Client: The target is an ArpU family phage transcriptional regulator from Ruthenibacterium lactatiformans: MYDLPHGIVRACAGVVEALDVLPDRYKQAVARAEESVGQSFDKDAVAARRALIAAVKLSIINQKDWPYDFLEAHYGFAVSRRTFYKEKRKFCWALAKELNLI

The starting antibody Fv, numbered sequentially along each chain, is: VH: QITLKESGPTLVKPTQTLTLTCTFSGFSRSSSSDMDSWIRQPPGKALEWLALIVNDISKSNNPSLKSRLTVTKDTSKNQVVLTMTNMDPVDTATYYCARKVRGDREEYWGQGTLVTVSS VL: DIQMTQSPSSLSTSVGDRVTITCRASQGIIKPVAWYQQKPGKAPKLLIYEASTLQSGVASRFSGSGSGTDFTFTISSLQPEDVATYFCQQDYSLPFTFGQGTKLEIK

Co-folded model of the target and the binder:
Amino acid sequence: MYDLPHGIVRACAGVVEALDVLPDRYKQAVARAEESVGQSFDKDAVAARRALIAAVKLSIINQKDWPYDFLEAHYGFAVSRRTFYKEKRKFCWALAKELNLI
Amino acid sequence: QITLKESGPTLVKPTQTLTLTCTFSGFSRSSSSDMDSWIRQPPGKALEWLALIVNDISKSNNPSLKSRLTVTKDTSKNQVVLTMTNMDPVDTATYYCARKVRGDREEYWGQGTLVTVSS
Amino acid sequence: DIQMTQSPSSLSTSVGDRVTITCRASQGIIKPVAWYQQKPGKAPKLLIYEASTLQSGVASRFSGSGSGTDFTFTISSLQPEDVATYFCQQDYSLPFTFGQGTKLEIK
Repeated sequence: MYDLPHGIVRACAGVVEALDVLPDRYKQAVARAEESVGQSFDKDAVAARRALIAAVKLSIINQKDWPYDFLEAHYGFAVSRRTFYKEKRKFCWALAKELNLI
Repeated sequence: QITLKESGPTLVKPTQTLTLTCTFSGFSRSSSSDMDSWIRQPPGKALEWLALIVNDISKSNNPSLKSRLTVTKDTSKNQVVLTMTNMDPVDTATYYCARKVRGDREEYWGQGTLVTVSS
Repeated sequence: DIQMTQSPSSLSTSVGDRVTITCRASQGIIKPVAWYQQKPGKAPKLLIYEASTLQSGVASRFSGSGSGTDFTFTISSLQPEDVATYFCQQDYSLPFTFGQGTKLEIK
């Protein structure tokens, strides 16, 4: 259960979207939050886990243009819709912790 | 051998409706999770993305043309169909279909078909 | 809509030279940028996706870099068969949009 207030979810999305112009501590926070995504994957499934992380990040900043079916076709991360959105919530929660918002 | 073939009229009159069919050959797996697109290129100009479709529920049209475009996909026939209403001479372009195979970033394009819109 | 502004519009250089083409997005788009090669009368061919990842079967002299708004495509040593028009494309936000192209020629 990784539910967050709407305002905190939007703050996390803003950090991910603006990351290239933010100080290194934000890049490190995002990198640490990425470690929480796809932990159930076989450790040999590096490509699938990277695809899931990329899809989660894109979904957070642009879900309107990138619903699950588009993301799965694009990245091929091979997890169900339910699992995908659970991983997305988990990422946001981990990032919010790294940013001291929770 | 993997091929995509655009078929349909090459000359249409202003106000007519264009229907183009992309037929896919040589793919060994179901296309139900592949991302298929229509793209056009006016002579000497930039490519313009028109539409994409994964399935009949998950699809999107270019907003500047949204009310003019309909895209459908029939995986049993290996076809994707574009319908574009109220054609105008500015719509003269080479029309391409393309497929991005699910997850592996393989991208295949048809040869393109030139559609000329004139009286 | 995200506009992709490509520079230069044309380029004439010699075999063996390093070629650099840039593409600027009208807003930050992280990394969903692709580079295509198009030869006259042919469909575009995908060379690079996600700004820097080389497509399978594409020669290693092609490379890409950048993130955010500024993206660069490089040919490390121009070959005769590289004469073509090159396009960037963003696939971050709908509608997906292309740069206007760079026509590359050998002098």

Consultant: Every effect I describe comes from a computed assessment of a predicted interface, so neither structures nor outcomes are measured.

Client: I need a binder at least as good as the start. Does isoleucine in place of VH Gly103, with aspartate in place of VL Ile30, clear that bar?

Consultant: No, it is predicted to fall short. VH position 103 loses its backbone hydrogen bond to target Ala73, and VL position 30 trades packing against target Ile61 for a salt bridge to target Lys57. New hydrogen bonds elsewhere apparently don't compensate.

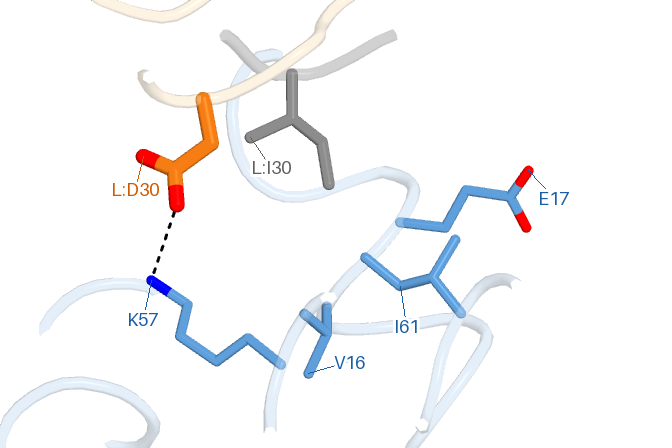
Aspartate in place of VL Ile30 near target Lys57 and Ile61, with the old side chain gray, the new one orange and target residues blue. In every panel, a dashed line is a polar contact in that particular model; a bond that most other predictions lack is treated as absent in the text.

Client: Does tyrosine in place of VH Ser58, with leucine in place of VL Tyr92, leave affinity intact?

Consultant: No, predicted affinity drops. VH Tyr58 reaches target Pro67 but lacks serine's hydrogen bond to target Asp69. VL Leu92 keeps the backbone bonds, yet loses tyrosine's hydrogen bond to target Glu17 and its packing against target Leu58 and Ile61.

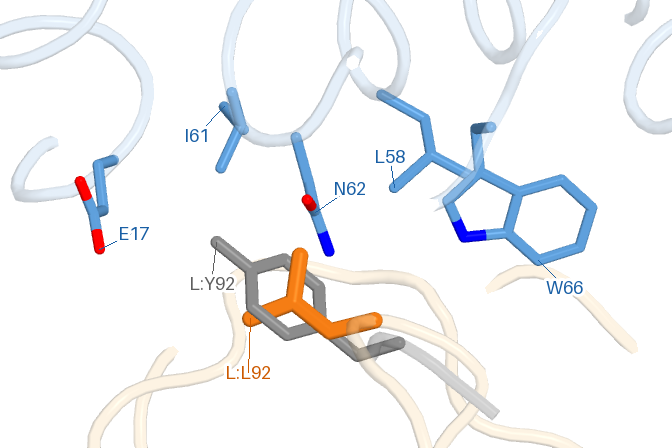
Leucine in place of VL Tyr92, with target Glu17, Leu58 and Ile61.

Client: Can phenylalanine in place of VH Lys59, with lysine in place of VL Ser93, out-bind the start?

Consultant: No, it is expected to fall far short. VL Ser93 originally hydrogen-bonds to target Asp65, while VH Lys59 only grazes target Phe70. The variant cannot be placed reliably, so its contacts are unknown.

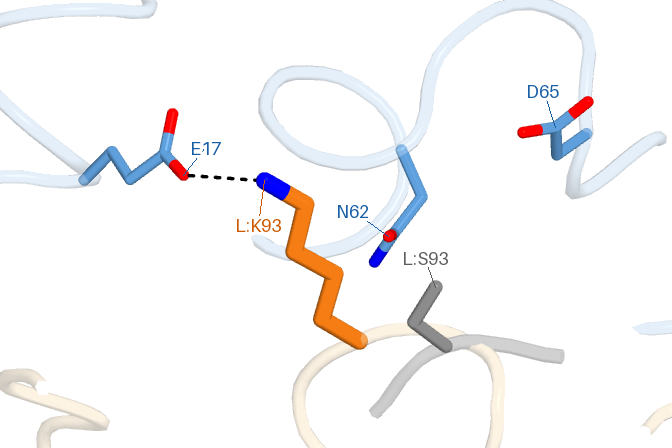
Lysine in place of VL Ser93, with target Asn62 and Asp65.

Client: With valine in place of VH Leu52 and glutamine in place of VH Gly103, is the binder stronger or weaker?

Consultant: Stronger, by prediction, so this becomes the incumbent. The smaller VH Val52 still rests against target Phe70, while VH Gln103 gives up the bond to target Ala73 and finds no steady partner. Nearby, VH Met35 shifts from target Ala73 to His74, and VH Val54 and Arg102 gain packing. That resettling may explain the gain, but neither swap can be credited alone.

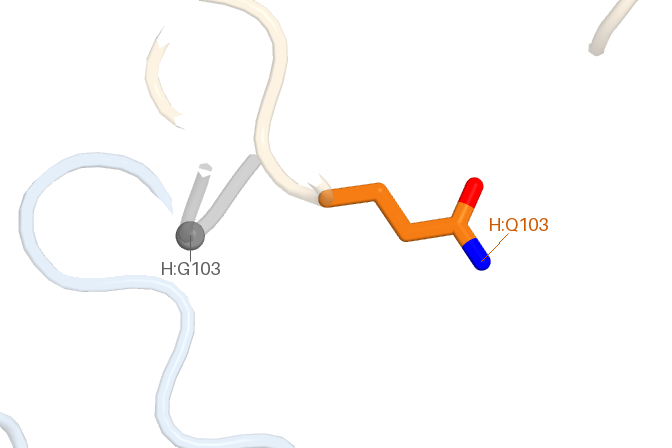
Glutamine in place of VH Gly103, with the old binder laid onto the new pose and no target residue close enough to draw.

Client: Would aspartate in place of VH Ser58, with lysine in place of VL Leu94, outcompete the incumbent?

Consultant: No, it is predicted to lose badly. VH Asp58 replaces a hydrogen bond to target Asp69 with a like charge, which probably repels it. VL Lys94 keeps its contact with target Asp65, though it may contribute to the loss too.

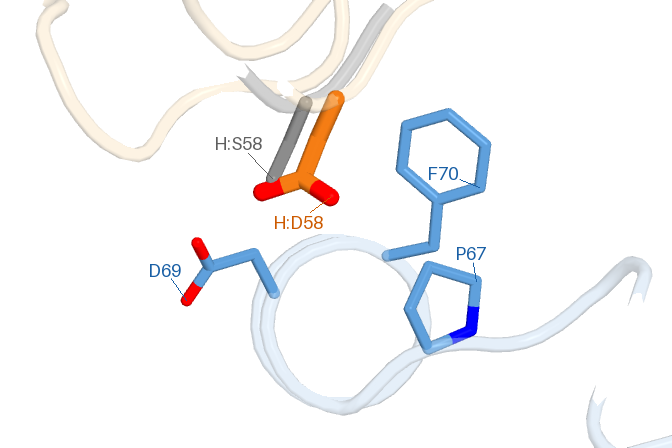
Aspartate in place of VH Ser58, with target Asp69 and Phe70.

Client: Is asparagine in place of VH Arg102, with serine in place of VL Pro95, at least as good as the incumbent?

Consultant: No, its modelled binding falls short. VH Asn102 hydrogen-bonds to target Glu72 where arginine forms a salt bridge. Neither residue at VL position 95 steadily touches the target, although removing proline could loosen that loop.

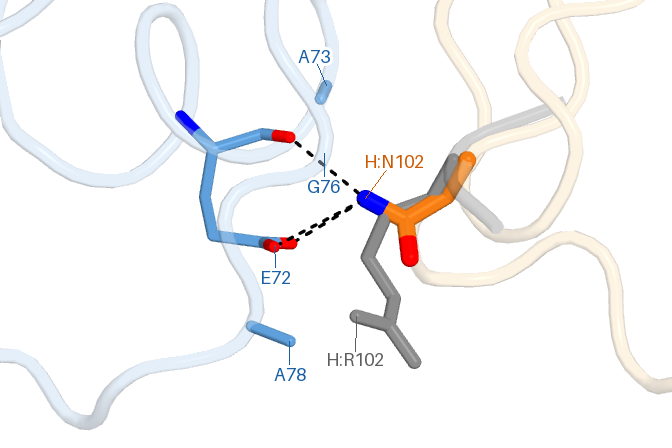
Asparagine in place of VH Arg102, with target Glu72 and Ala73.

Client: Does affinity hold with isoleucine in place of VH Val54 and aspartate in place of VL Ile30?

Consultant: No, computed affinity drops. VH Ile54 adds contact with target Ala73, but neighbouring VH Asn55 loses its hydrogen bond to target Asp69. VL Asp30 gives up the nonpolar contact with target Ile61 and merely brushes target Lys57.

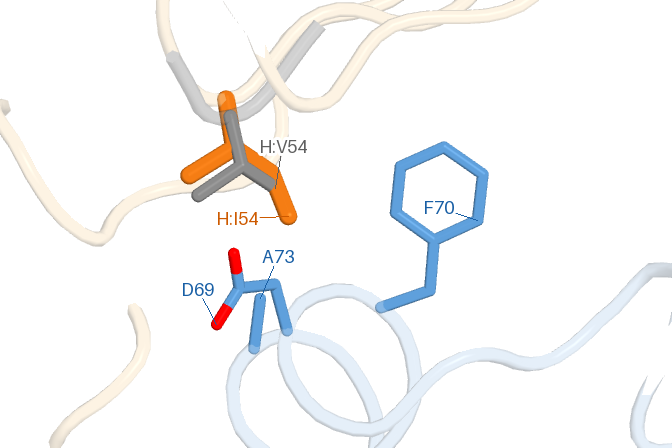
Isoleucine in place of VH Val54, with target Asp69, Phe70 and Ala73.

Client: Can leucine in place of VH Ser33, with valine in place of VH Ser58, out-bind the incumbent?

Consultant: No, it falls short in the predictions. VH position 33 hardly reaches target Ala73 either way. VH Val58 has no hydroxyl to offer target Asp69, and the bond from VH Asn55 goes too, suggesting that this carboxylate needs polar partners.

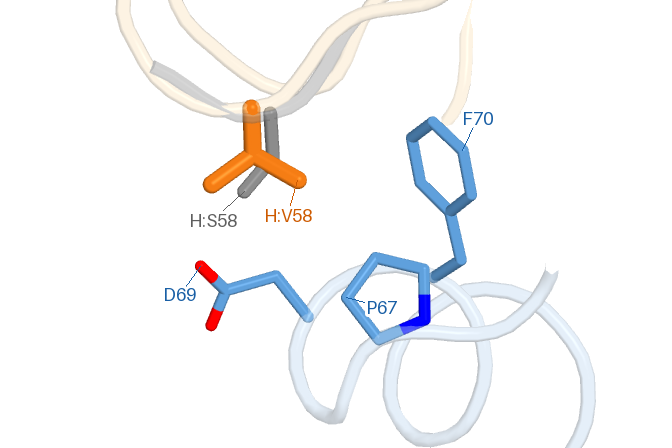
Valine in place of VH Ser58, with target Pro67, Asp69 and Phe70.

Client: Which better describes leucine in place of VH Lys100 with asparagine in place of VH Arg102: stronger than the incumbent, or weaker?

Consultant: A stronger predicted binder, and both swaps carry forward. VH Leu100 lies against target His74 as lysine does, but without a charge that may be costly to bury. VH Asn102 hydrogen-bonds to target Glu72, and target Ala73 gains packing from VH Val54 and a bond to its backbone from VH Arg105. The same asparagine appears in a losing variant, so the accompanying swap seems to matter.

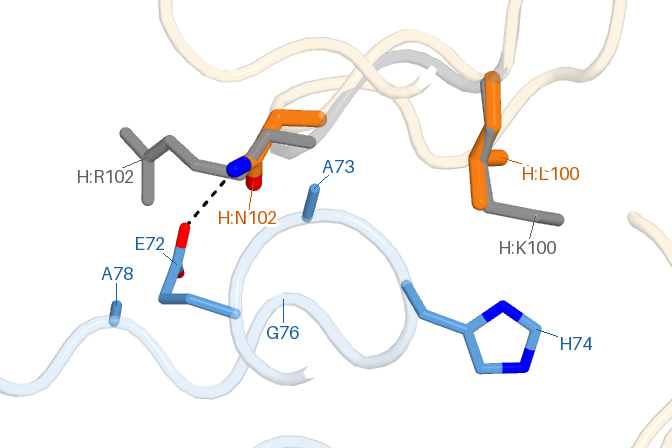
Leucine in place of VH Lys100 and asparagine in place of VH Arg102, with target Glu72, Ala73 and His74.

Client: Would leucine in place of VH Ser33, with glutamate in place of VH Met35, outcompete this new incumbent?

Consultant: No, it is expected to lose heavily, and no dependable pose emerges. In the incumbent, VH Ser33 is peripheral, while VH Met35 nestles against target Trp66, Phe70 and His74. A carboxylate probably suits that aromatic patch poorly.

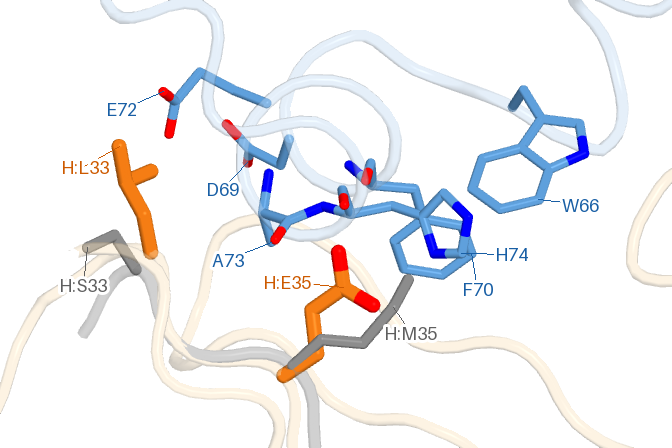
Glutamate in place of VH Met35 and leucine in place of VH Ser33, laid onto the earlier pose near target Trp66, Phe70 and Ala73.

Client: I need to match the incumbent. Does glutamine in place of VH Leu100, with lysine in place of VL Leu94, clear that bar?

Consultant: No, predicted binding falls far short. VH Gln100 adds hydrogen bonds to target His74, and VL Lys94 still holds target Asp65. VH Met35 loses target Trp66 and VH Arg105 loses target Ala73, but the contacts don't readily explain so large a drop.

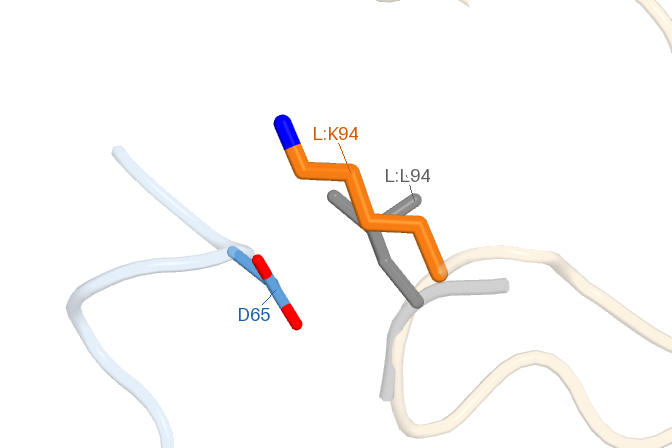
Lysine in place of VL Leu94, with target Asp65.

Client: Does glutamate in place of VH Met35, with lysine in place of VL Leu94, leave affinity intact?

Consultant: No, modelled affinity drops sharply, leaving the binding arrangement uncertain. Both swaps put charges where nonpolar side chains lie, against the target's aromatic patch and its Asp65 respectively. Either could be responsible.

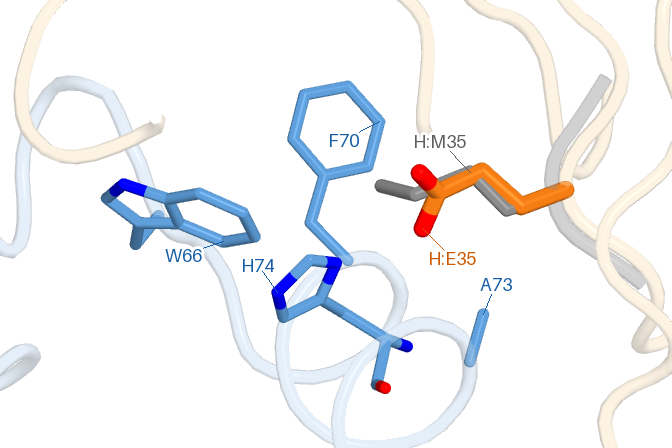
Glutamate in place of VH Met35, laid onto the earlier pose near target Trp66, Phe70 and His74.

Client: Can aspartate in place of VH Ser60, with lysine in place of VL Asp91, out-bind the incumbent?

Consultant: No, it is computed to fall far short. VH Asp60 largely loses contact with target Phe70. VL Lys91 makes its backbone bond to target His74 instead of Trp66, and VH Met35 also leaves that tryptophan. A looser hold on these aromatics is a plausible cause.

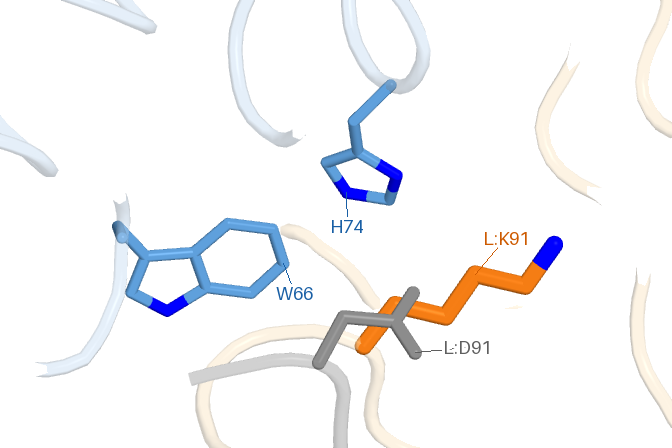
Lysine in place of VL Asp91, with target Trp66 and His74.

Client: Does isoleucine in place of both VH Val54 and VL Phe96 make a stronger binder or a weaker one?

Consultant: A much weaker one, by prediction. VL Ile96 loses the ring's contact with target Trp66, which VH Met35 also releases. VH Ile54 keeps valine's partners, but again VH Asn55 loses its bond to target Asp69, perhaps through crowding.

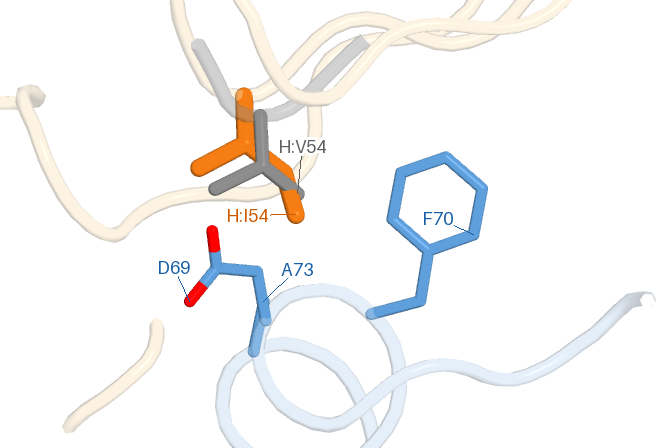
Isoleucine in place of VH Val54, with target Asp69, Phe70 and Ala73.

Client: Would glutamate in place of VH Met35, with glycine in place of VH Asn55, outcompete the incumbent?

Consultant: No, it is predicted to lose by a wide margin, with no trustworthy pose. The swaps remove the methionine from the target's aromatic patch and an amide that bonds to target Asp69. Their effects can't be separated.

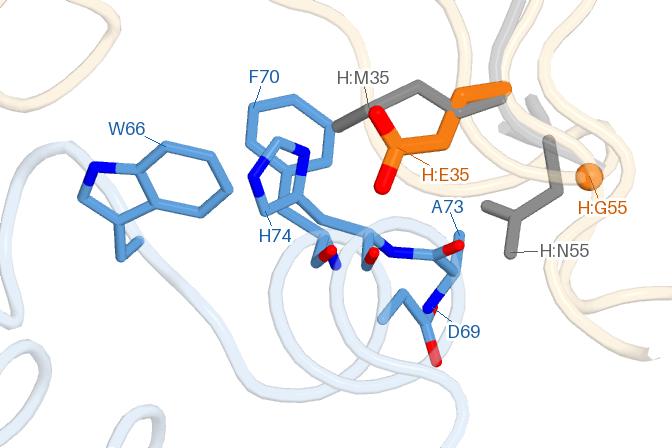
Glutamate in place of VH Met35 and glycine in place of VH Asn55, laid onto the earlier pose near target Trp66, Asp69 and Phe70.

Client: Does lysine in place of VL Glu50, with tyrosine in place of VL Phe96, at least equal the incumbent?

Consultant: No, expected binding falls far short, and the complex can't be modelled with confidence. In the incumbent, VL Glu50 hydrogen-bonds to target Tyr75 and VL Phe96 meets target Trp66. The charge reversal or the added hydroxyl might upset those pairings.

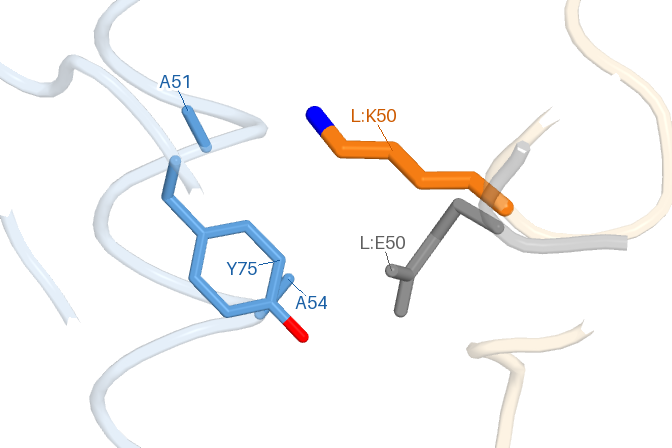
Lysine in place of VL Glu50, laid onto the earlier pose near target Ala51, Ala54 and Tyr75.

Client: Is affinity preserved with glycine in place of VH Asn55 and threonine in place of VL Ser93?

Consultant: No, predicted affinity drops steeply, and the binder finds no reliable placement. VL Ser93 only skims target Asn62 and Asp65, so suspicion falls on the glycine, which removes a partner for target Asp69 and may loosen its loop. No variant tests it alone, though.

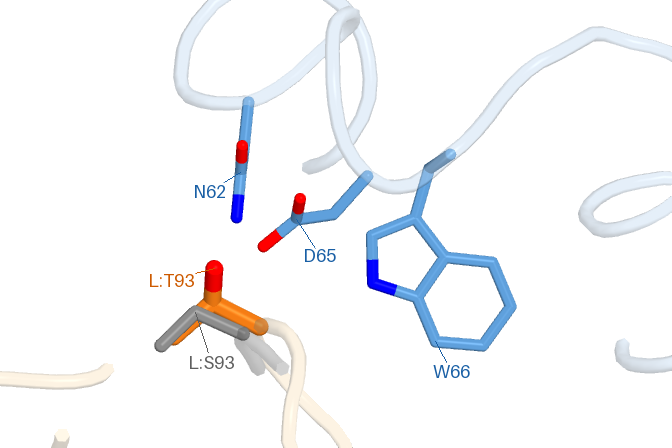
Threonine in place of VL Ser93, laid onto the earlier pose near target Asn62, Asp65 and Trp66.

Client: Which design comes out best?

Consultant: The one carrying VH Val52, Leu100, Asn102 and Gln103, with VL unchanged. It is predicted to bind far better than the start, through a confidently modelled interface. Its sequence is: VH: QITLKESGPTLVKPTQTLTLTCTFSGFSRSSSSDMDSWIRQPPGKALEWLAVIVNDISKSNNPSLKSRLTVTKDTSKNQVVLTMTNMDPVDTATYYCARLVNQDREEYWGQGTLVTVSS VL: DIQMTQSPSSLSTSVGDRVTITCRASQGIIKPVAWYQQKPGKAPKLLIYEASTLQSGVASRFSGSGSGTDFTFTISSLQPEDVATYFCQQDYSLPFTFGQGTKLEIK

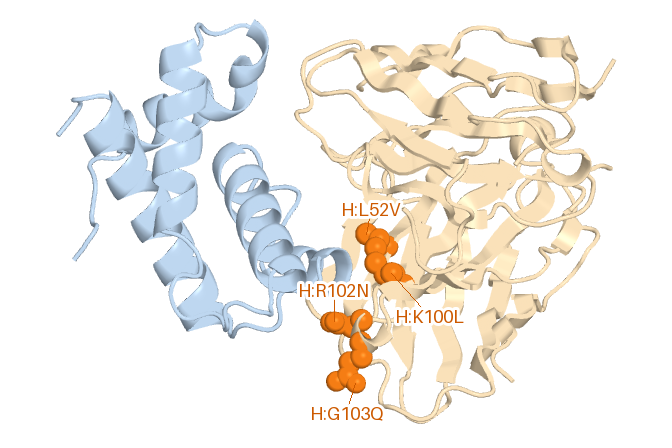
The whole final complex, with the target pale blue, the binder pale orange and side chains that differ from the start as orange spheres.

Client: What does this target want from a binder?

Consultant: The predictions favor mostly nonpolar cover for target Trp66, Phe70 and His74: methionine at VH 35, valines at VH 52 and 54, leucine at VH 100 and phenylalanine at VL 96, with a small serine at VH 60.

Around that patch they favor hydrogen-bonding side chains: VH Asn55 and Ser58 for target Asp69, VH Asn102 for target Glu72, VH Arg105 for the target backbone, and VL Glu50 for target Tyr75. VL Tyr92 bonds to target Glu17 and joins VL Ile30 against target Ile61, while the backbone of VL Asp91, Tyr92 and Leu94 holds the target loop bearing Asn62, Asp65 and Trp66.

They disfavor acids at VH 35, 58 and 60 or VL 30, lysine at VL 50, 91, 93 or 94, and swaps that cost target Asp69 its hydrogen bonds. Because every variant pairs two swaps, each of these preferences remains an inference.